# Reshaping a nanobody against a bacterial orphan protein

The starting design is a 126-residue nanobody modelled against a mostly helical surface of its target, an orphan protein from Gammaproteobacteria. All structures and binding effects here are computed predictions, not measurements.

Target: MTSNKPQNIATFAALKTSIANGEEASLKELLANLSMQEIEKSYLIDLAKLSNNPSIIKLLEDIPLDK

Starting nanobody: EVQLVESGGGVVQPGGSLRLSCAASGFEFGDENAYWYRQAAGIERELIASIRKDGKPLYVKSVKGRFTISRDNSENTMYLQMNSLRAEDTGLYYCAKAPNDPGGIPSALAADLEYWGQGTLVTVSS

Modelled complex:
């Protein structure tokens, strides 16, 4: 089974960039098979709410949390 | 202008405690979600704790149960109470807020638009 968490800080930065720029397709690719801690997910959702994009917010809400 | 000033760092023995402060100006902590990061030598900054504007605290697993984030809105100051400190907690600690530029595109390019203080150094050594 592959890792259930972000691999590195560069991946988190790429997620932030895609969210801020509204790049939904890039975001879907980055999120494939990714899990994260609640605090990380909460931060990304907060960032997405600034852009007010419901599709991106919904994608982020579906991220599985690390066990 | 948004400014954040961290303080309260120092040298402490393993098992010891420190309380960090983050004094803010240019915004109100009660209106923003806020975060603590740390950076050990040779690695990138690590998000470790957050407090939502409604007061909900969140922590990464490595500090959960040892660190407590809080704030005092009347002093416009956020705190990080660090207990049971370990050598791996050594690092430079920063507070931050989410991007909040109503006049522009929030630029996640924008390490330049995330507001950081200068940091406060915590050293845990025997």
């Amino acid at each position: 089974m592959t890792s259930n968490k972000p691999q590195n800080i560069a991946t988190f930065a790429a997620l932030k960039t895609s969210i801020a720029n509204g790049e939904e397709a890039s975001l879907k690719e980055l999120l494939a098979n990714l899990s994260m801690q609640e605090i990380e997910k909460s931060y990304l959702i907060d960032l997405a709410k600034l852009s007010n994009n419901p599709s991106i917010i919904k994608l982020l809400e579906d991220i599985p949390l690390d066990k | 202008e948004v400014q954040l000033v961290e303080s309260g760092g120092g040298v402490v023995q393993p098992g010891g405690s420190l309380r960090l402060s983050c004094a803010a100006s240019g915004f109100e902590f009660g209106d923003e979600n806020a975060y603590w990061y740390r950076q050990a030598a040779g690695i990138e900054r690590e998000l470790i704790a957050s407090i939502r504007k409604d007061g909900k605290p969140l922590y990464v697993k490595s500090v959960k149960g040892r660190f407590t984030i809080s704030r005092d809105n009347s002093e416009n100051t956020m705190y990080l109470q660090m207990n049971s400190l370990r050598a791996e907690d050594t690092g430079l600690y920063y507070c931050a807020k989410a991007p909040n530029d109503p006049g522009g595109i929030p630029s996640a390019l924008a390490a330049d638009l995330e507001y950081w203080g200068q940091g406060t150094l915590v050293t845990v050594s025997s």

Numbering is sequential along each chain, without an antibody scheme. The nanobody's Leu47, Ser50 and Leu58 gather around target Ile39. Its Asn33 and Tyr35, in the CDR1 loop, hydrogen-bond to target Asp46, which also forms a salt bridge with Arg52 of CDR2. From CDR3, Pro99 rests on target Leu50 and Glu114 pairs with target Lys16.

Each mutant is built from and compared with the best design so far, called the parent. Substitutions are always in the nanobody.

## 1. Ser50 and Tyr59

Tyrosine goes in place of Ser50, which sits against target Ile39, and methionine in place of Tyr59, which grazes it. In the model, this appears to have no real effect on binding, so the parent stays.

Tyr50 reaches target Ile39, Ser42 and Tyr43 and hydrogen-bonds to Asp46. However, the nanobody shifts and its Tyr35 loses the bond to that aspartate, so gains and losses may cancel.

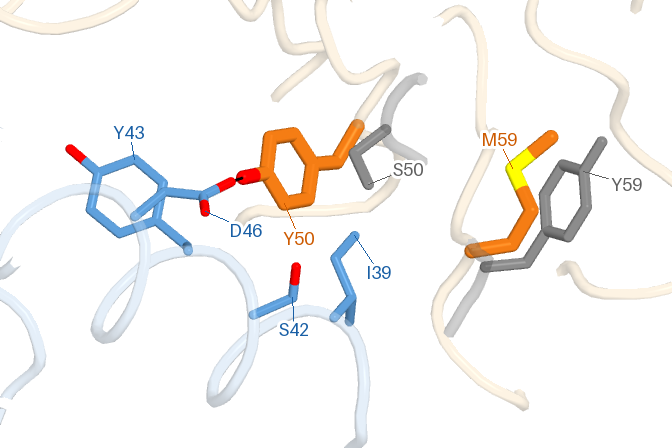
Tyr50 and Met59 (orange) replace serine and tyrosine (gray), with target Ile39, Ser42, Tyr43 and Asp46 in blue. Dashes in these pictures mark polar contacts in a single prediction; the text goes by what most predictions agree on, which may be fewer bonds.

## 2. Lys56 and Leu58

Glutamine goes in place of Lys56, the salt-bridge partner of target Glu38, and phenylalanine in place of Leu58, which lies against target Glu38 and Ile39. The predicted verdict is an impaired binder.

No reliable bound arrangement emerges. Losing the charge pair or crowding the leucine's site could be responsible.

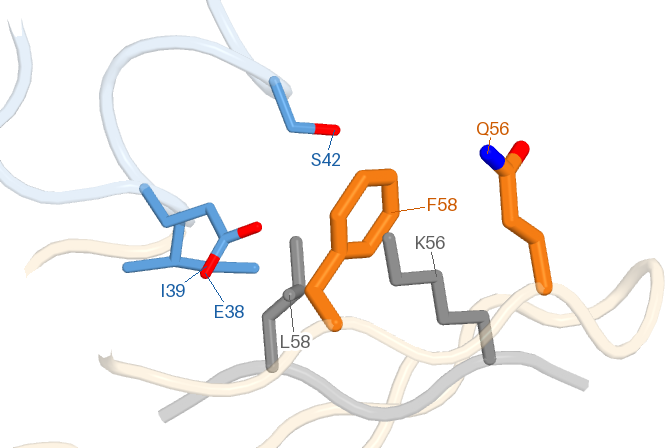
Gln56 and Phe58 substitutions with target Glu38, Ile39 and Ser42.

## 3. Leu58 and Glu114

This mutant has tyrosine in place of Leu58, beside target Ile39, and threonine in place of Glu114, the partner of target Lys16. Predicted binding worsens.

The complex is too uncertain to show new contacts, though an aromatic ring may fit poorly where leucine sat.

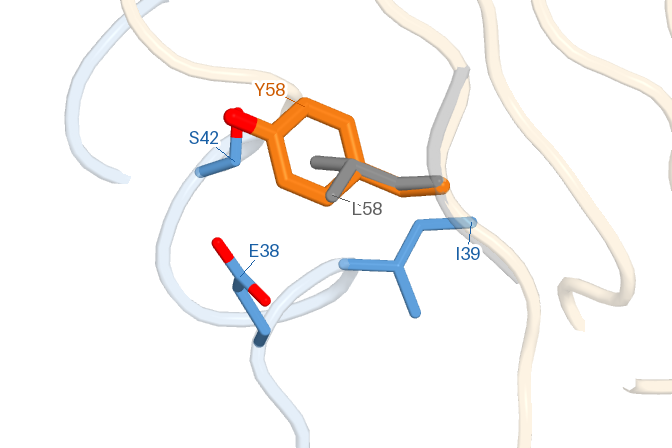
The Tyr58 substitution, laid onto the parent's pose, with target Glu38, Ile39 and Ser42.

## 4. Pro106 and Ala108

Lysine goes in place of Pro106, which has no stable target contact, and proline in place of Ala108, which brushes target Lys16. The pair seems to leave predicted affinity intact and is not carried forward.

Pro108 settles against target Ala20, apparently to little benefit, while Lys106 finds no lasting partner.

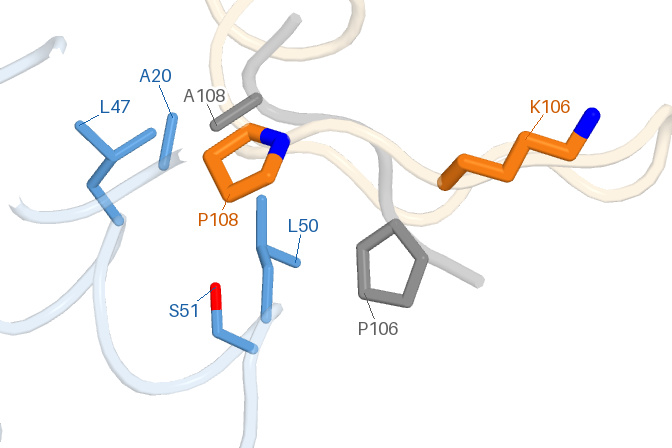
Lys106 and Pro108 substitutions with target Ala20, Leu47, Leu50 and Ser51, the parent laid onto the new pose.

## 5. Leu58 and Ala108

Isoleucine in place of Leu58, on target Glu38 and Ile39, accompanies proline in place of Ala108, near target Lys16. This appears to impair modelled binding.

The nanobody cannot be placed reliably. Since mutant 4 tolerates Pro108, suspicion falls on isoleucine, which matches leucine in size but branches closer to the backbone.

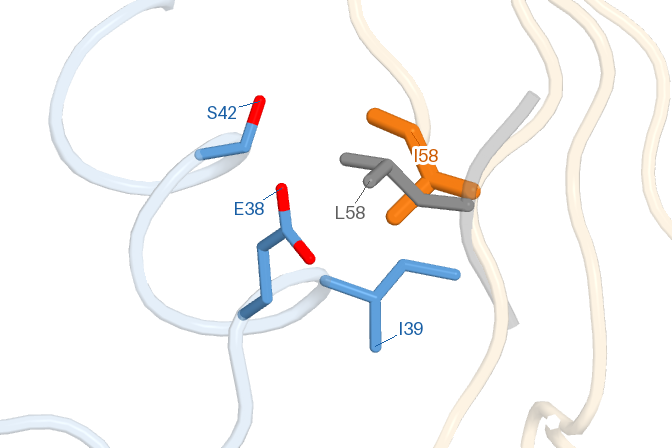
The Ile58 substitution with target Glu38, Ile39 and Ser42.

## 6. Tyr35 and Arg52

Valine goes in place of Tyr35 and histidine in place of Arg52. Both old residues engage target Asp46, with the tyrosine also contacting target Tyr43 and the arginine target Ser42. The computed verdict is a weaker binder.

No dependable complex results. Valine cannot hydrogen-bond through its side chain, and histidine is shorter than arginine and usually neutral, so the aspartate probably loses support.

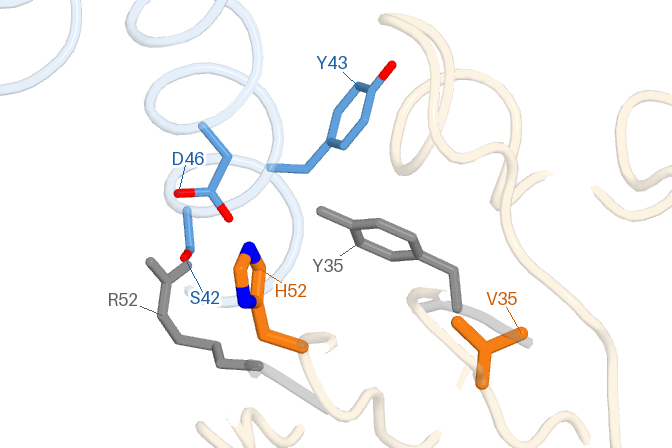
Val35 and His52 substitutions with target Ser42, Tyr43 and Asp46.

## 7. Tyr35 and Leu58

Isoleucine goes in place of Tyr35, which contacts target Tyr43 and Asp46, and valine in place of Leu58, on target Glu38 and Ile39. Binding is predicted to worsen.

The geometry is unresolved, but both replacements are shorter and may fail to reach the helix.

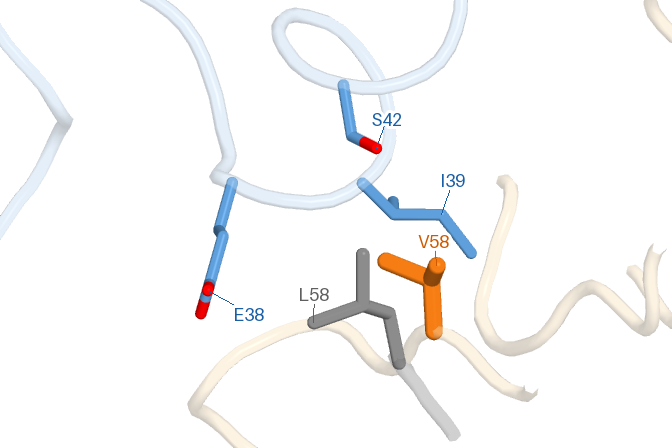
The Val58 substitution with target Glu38, Ile39 and Ser42.

## 8. Methionine at 35 and 58

Methionine goes in place of both Tyr35 and Leu58, which face target Tyr43 and Ile39 respectively. This seems to diminish predicted affinity.

Again the placement is uncertain. Flexible hydrophobic chains may be poor stand-ins for leucine's shape and tyrosine's ring and hydroxyl.

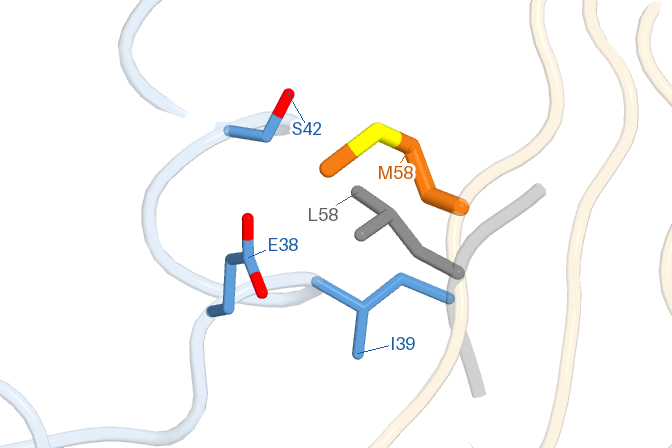
The Met58 substitution with target Glu38, Ile39 and Ser42.

## 9. Tyr59 and Glu114

Phenylalanine goes in place of Tyr59, which skims target Ile39, and isoleucine in place of Glu114, which pairs with target Lys16. This appears to leave computed binding about the same, and the parent stays.

Phe59 remains peripheral and Ile114 makes no lasting contact. The nanobody shifts, losing a hydrogen bond from Lys61 to the backbone of target Lys67 but gaining one from Tyr37 to target Tyr43. In this parent, the salt bridge looks dispensable.

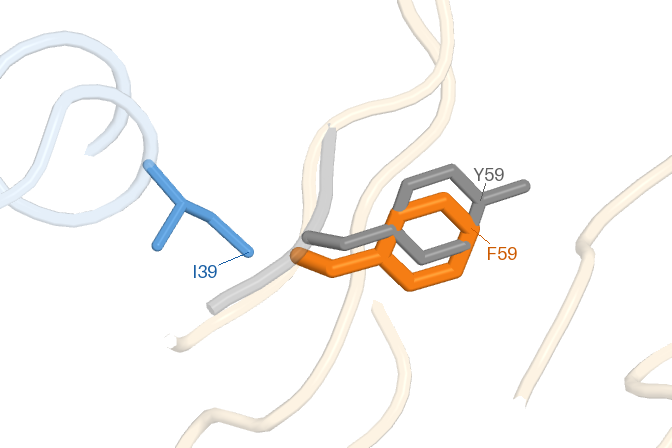
The Phe59 substitution with target Ile39.

## 10. Threonine at 35, valine at 58

Threonine goes in place of Tyr35, which hydrogen-bonds to target Asp46, and valine in place of Leu58, beside target Ile39. The model's verdict is an impaired binder.

There is no trustworthy structure to inspect. Threonine keeps a hydroxyl but probably lacks tyrosine's reach, and valine may add its own cost.

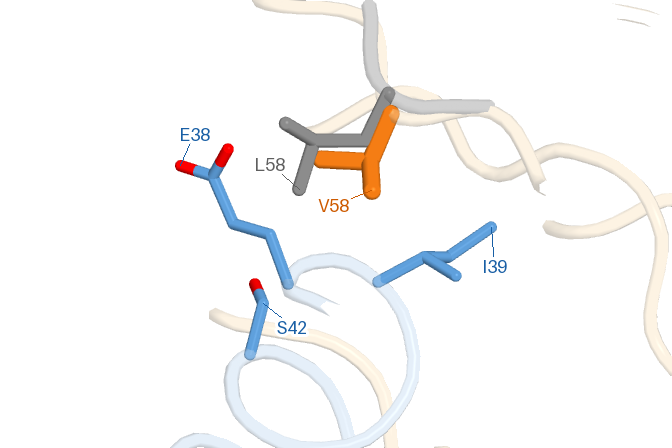
The Val58 substitution, laid onto the parent's pose, with target Glu38, Ile39 and Ser42.

## 11. Leu58 and Leu109

Tyrosine goes in place of both Leu58, on target Glu38 and Ile39, and Leu109, which has no consistent target contact. Modelled binding worsens.

The complex is poorly defined. The result echoes mutant 3, which also carries Tyr58, although neither isolates it.

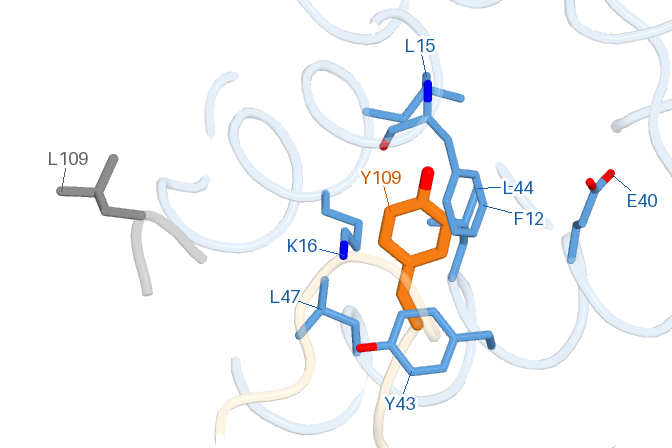
The Tyr109 substitution, laid onto the parent's pose, with target residues including Phe12, Lys16 and Tyr43.

## 12. Ala98 and Asn100

Methionine goes in place of Ala98 and lysine in place of Asn100. Neither old CDR3 residue holds a contact with the target. The pair seems to enhance predicted affinity greatly, and this mutant becomes the parent.

The nanobody shifts, and Met98 nestles against target Tyr43, Asp46, Leu47 and Leu50, while Lys100 only grazes that last leucine. A long nonpolar side chain filling a largely hydrophobic patch is a plausible explanation, though the two substitutions are not tested separately.

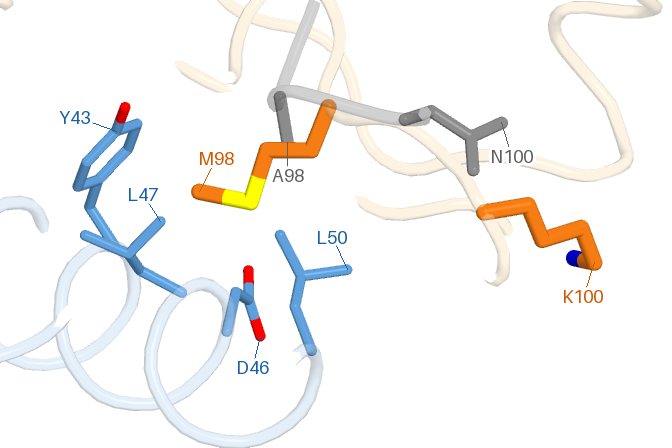
Met98 and Lys100 substitutions with target Tyr43, Asp46, Leu47 and Leu50.

## 13. Ser107 and Glu114

Valine goes in place of Ser107, which brushes target Ala20 and Asn21, and leucine in place of Glu114, which now bonds to target Tyr43 as well as Lys16. This appears to impair predicted binding.

Val107 gains contact with target Ala20, Leu50 and Ser51, but Leu114 merely skims target Tyr43. The lost polar bonds may outweigh the added packing, suggesting that Glu114 matters more in this parent.

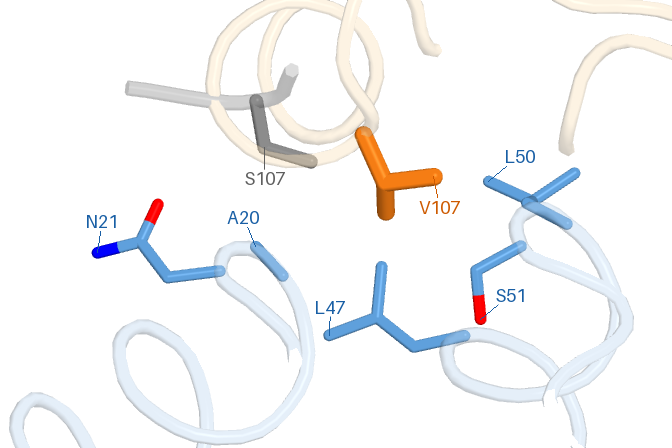
The Val107 substitution with target Ala20, Asn21, Leu47, Leu50 and Ser51.

## 14. Pro99 and Ser107

Lysine goes in place of Pro99, now only lightly touching target Leu50, and valine in place of Ser107, near target Ala20 and Asn21. Predicted binding improves, and both substitutions join the parent.

Lys99 stays marginal, while Val107 makes a backbone hydrogen bond with target Asn21. Valine's side chain cannot form such bonds, so the gain may reflect how the loop sits, which either substitution could alter.

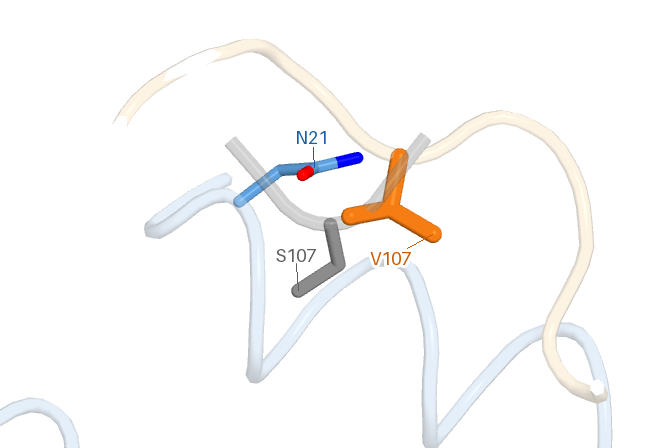
The Val107 substitution with target Asn21, the earlier parent laid onto the new pose.

## 15. Arg52 and Leu113

Tyrosine goes in place of Arg52, which bonds to target Ser42 and Asp46, and arginine in place of Leu113, which rests on target Lys16 and Ala20. The predicted verdict is a severely impaired binder.

Tyr52 hydrogen-bonds to target Asp46 but cannot replace the salt bridge. Arg113 reaches target Ala20 and Leu47, while the nanobody's Ala110 loses contact with target Ala13. The missing charge pair and the new positive charge near target Lys16 could both contribute.

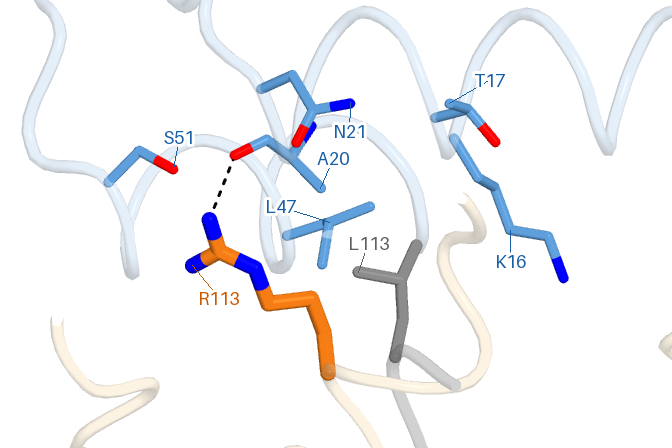
The Arg113 substitution with target residues including Lys16, Ala20 and Leu47.

## 16. Asparagine at 59, tryptophan at 114

Asparagine goes in place of Tyr59, which grazes target Gln37 and Ile39, and tryptophan in place of Glu114, which bonds to target Lys16 and Tyr43. This seems to diminish computed affinity sharply.

No convincing complex emerges. Tryptophan removes the charge and may be too bulky here, although Asn59 could also unsettle CDR2.

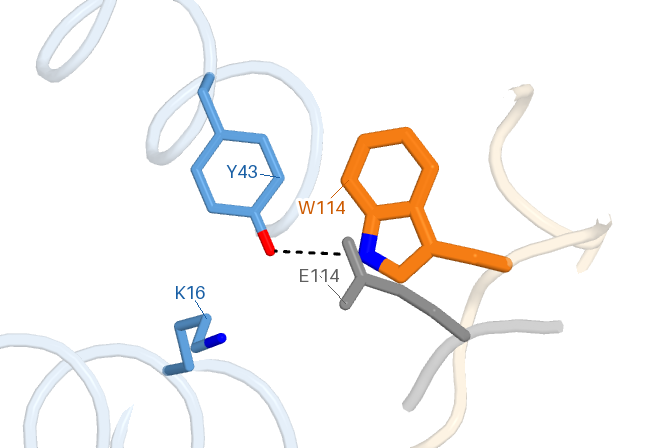
The Trp114 substitution with target Lys16 and Tyr43.

## 17. Asn33 and Lys100

Tyrosine goes in place of Asn33, which hydrogen-bonds to target Asp46, and methionine in place of Lys100, at the edge of target Leu50. Binding is expected to worsen, so the parent stays.

Tyr33 leans on the aspartate without bonding to it, Met100 rests on the leucine, and the nanobody's Glu46 loses contact with target Ile9. The added packing may not repay the lost hydrogen bond.

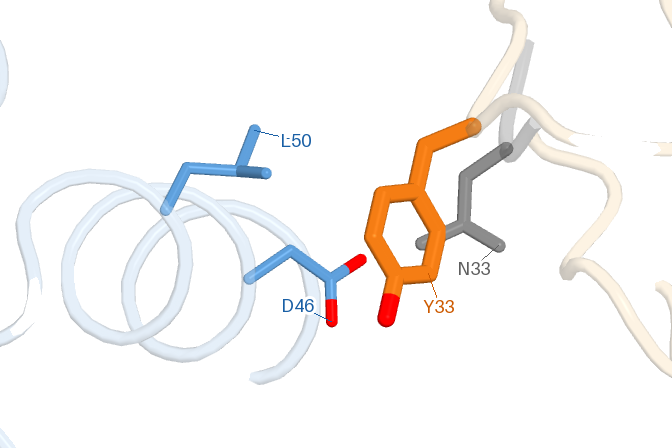
The Tyr33 substitution with target Asp46 and Leu50.

## The final design

The best design is mutant 14, which adds Met98, Lys99, Lys100 and Val107 to the starting nanobody, all in CDR3. It is predicted to bind far better than the start, with moderate confidence in the modelled interface.

Final nanobody: EVQLVESGGGVVQPGGSLRLSCAASGFEFGDENAYWYRQAAGIERELIASIRKDGKPLYVKSVKGRFTISRDNSENTMYLQMNSLRAEDTGLYYCAKMKKDPGGIPVALAADLEYWGQGTLVTVSS

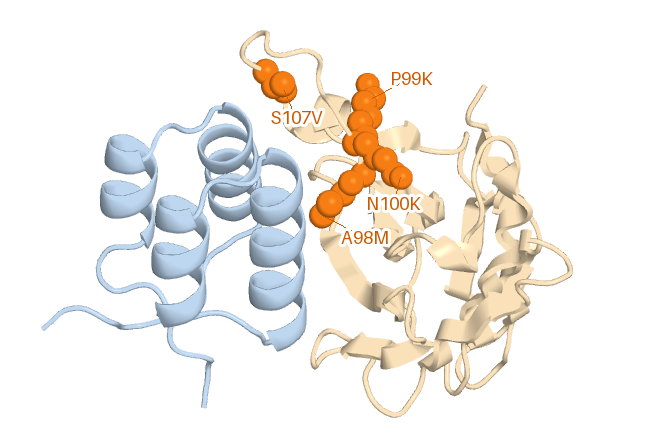
The final complex, with the target pale blue, the nanobody pale orange and substituted side chains as orange spheres.

## What this target wants

The predictions favor polar partners for the target's charges: the nanobody's Asn33 and Arg52 for target Asp46, Lys56 for target Glu38, and Glu114 for target Lys16, especially once Met98 and Lys100 are present.

They also favor well-fitted packing: leucine at nanobody position 58 against target Ile39, tyrosine at 35 against target Tyr43, and leucine at 113 beside target Ala20. The largest predicted gain comes with methionine at 98 reaching the patch around target Tyr43, Leu47 and Leu50. A further gain accompanies a backbone hydrogen bond between Val107 and target Asn21.

The models argue against trading the bonds to target Asp46 for bulk, shortening the nanobody's Tyr35, or replacing its Leu58, even with another hydrophobic residue. Because every mutant changes two positions, these single-residue preferences remain inferences. Overall, the predictions favor keeping the CDR1 and CDR2 contacts and building outward from CDR3 positions that make little contact.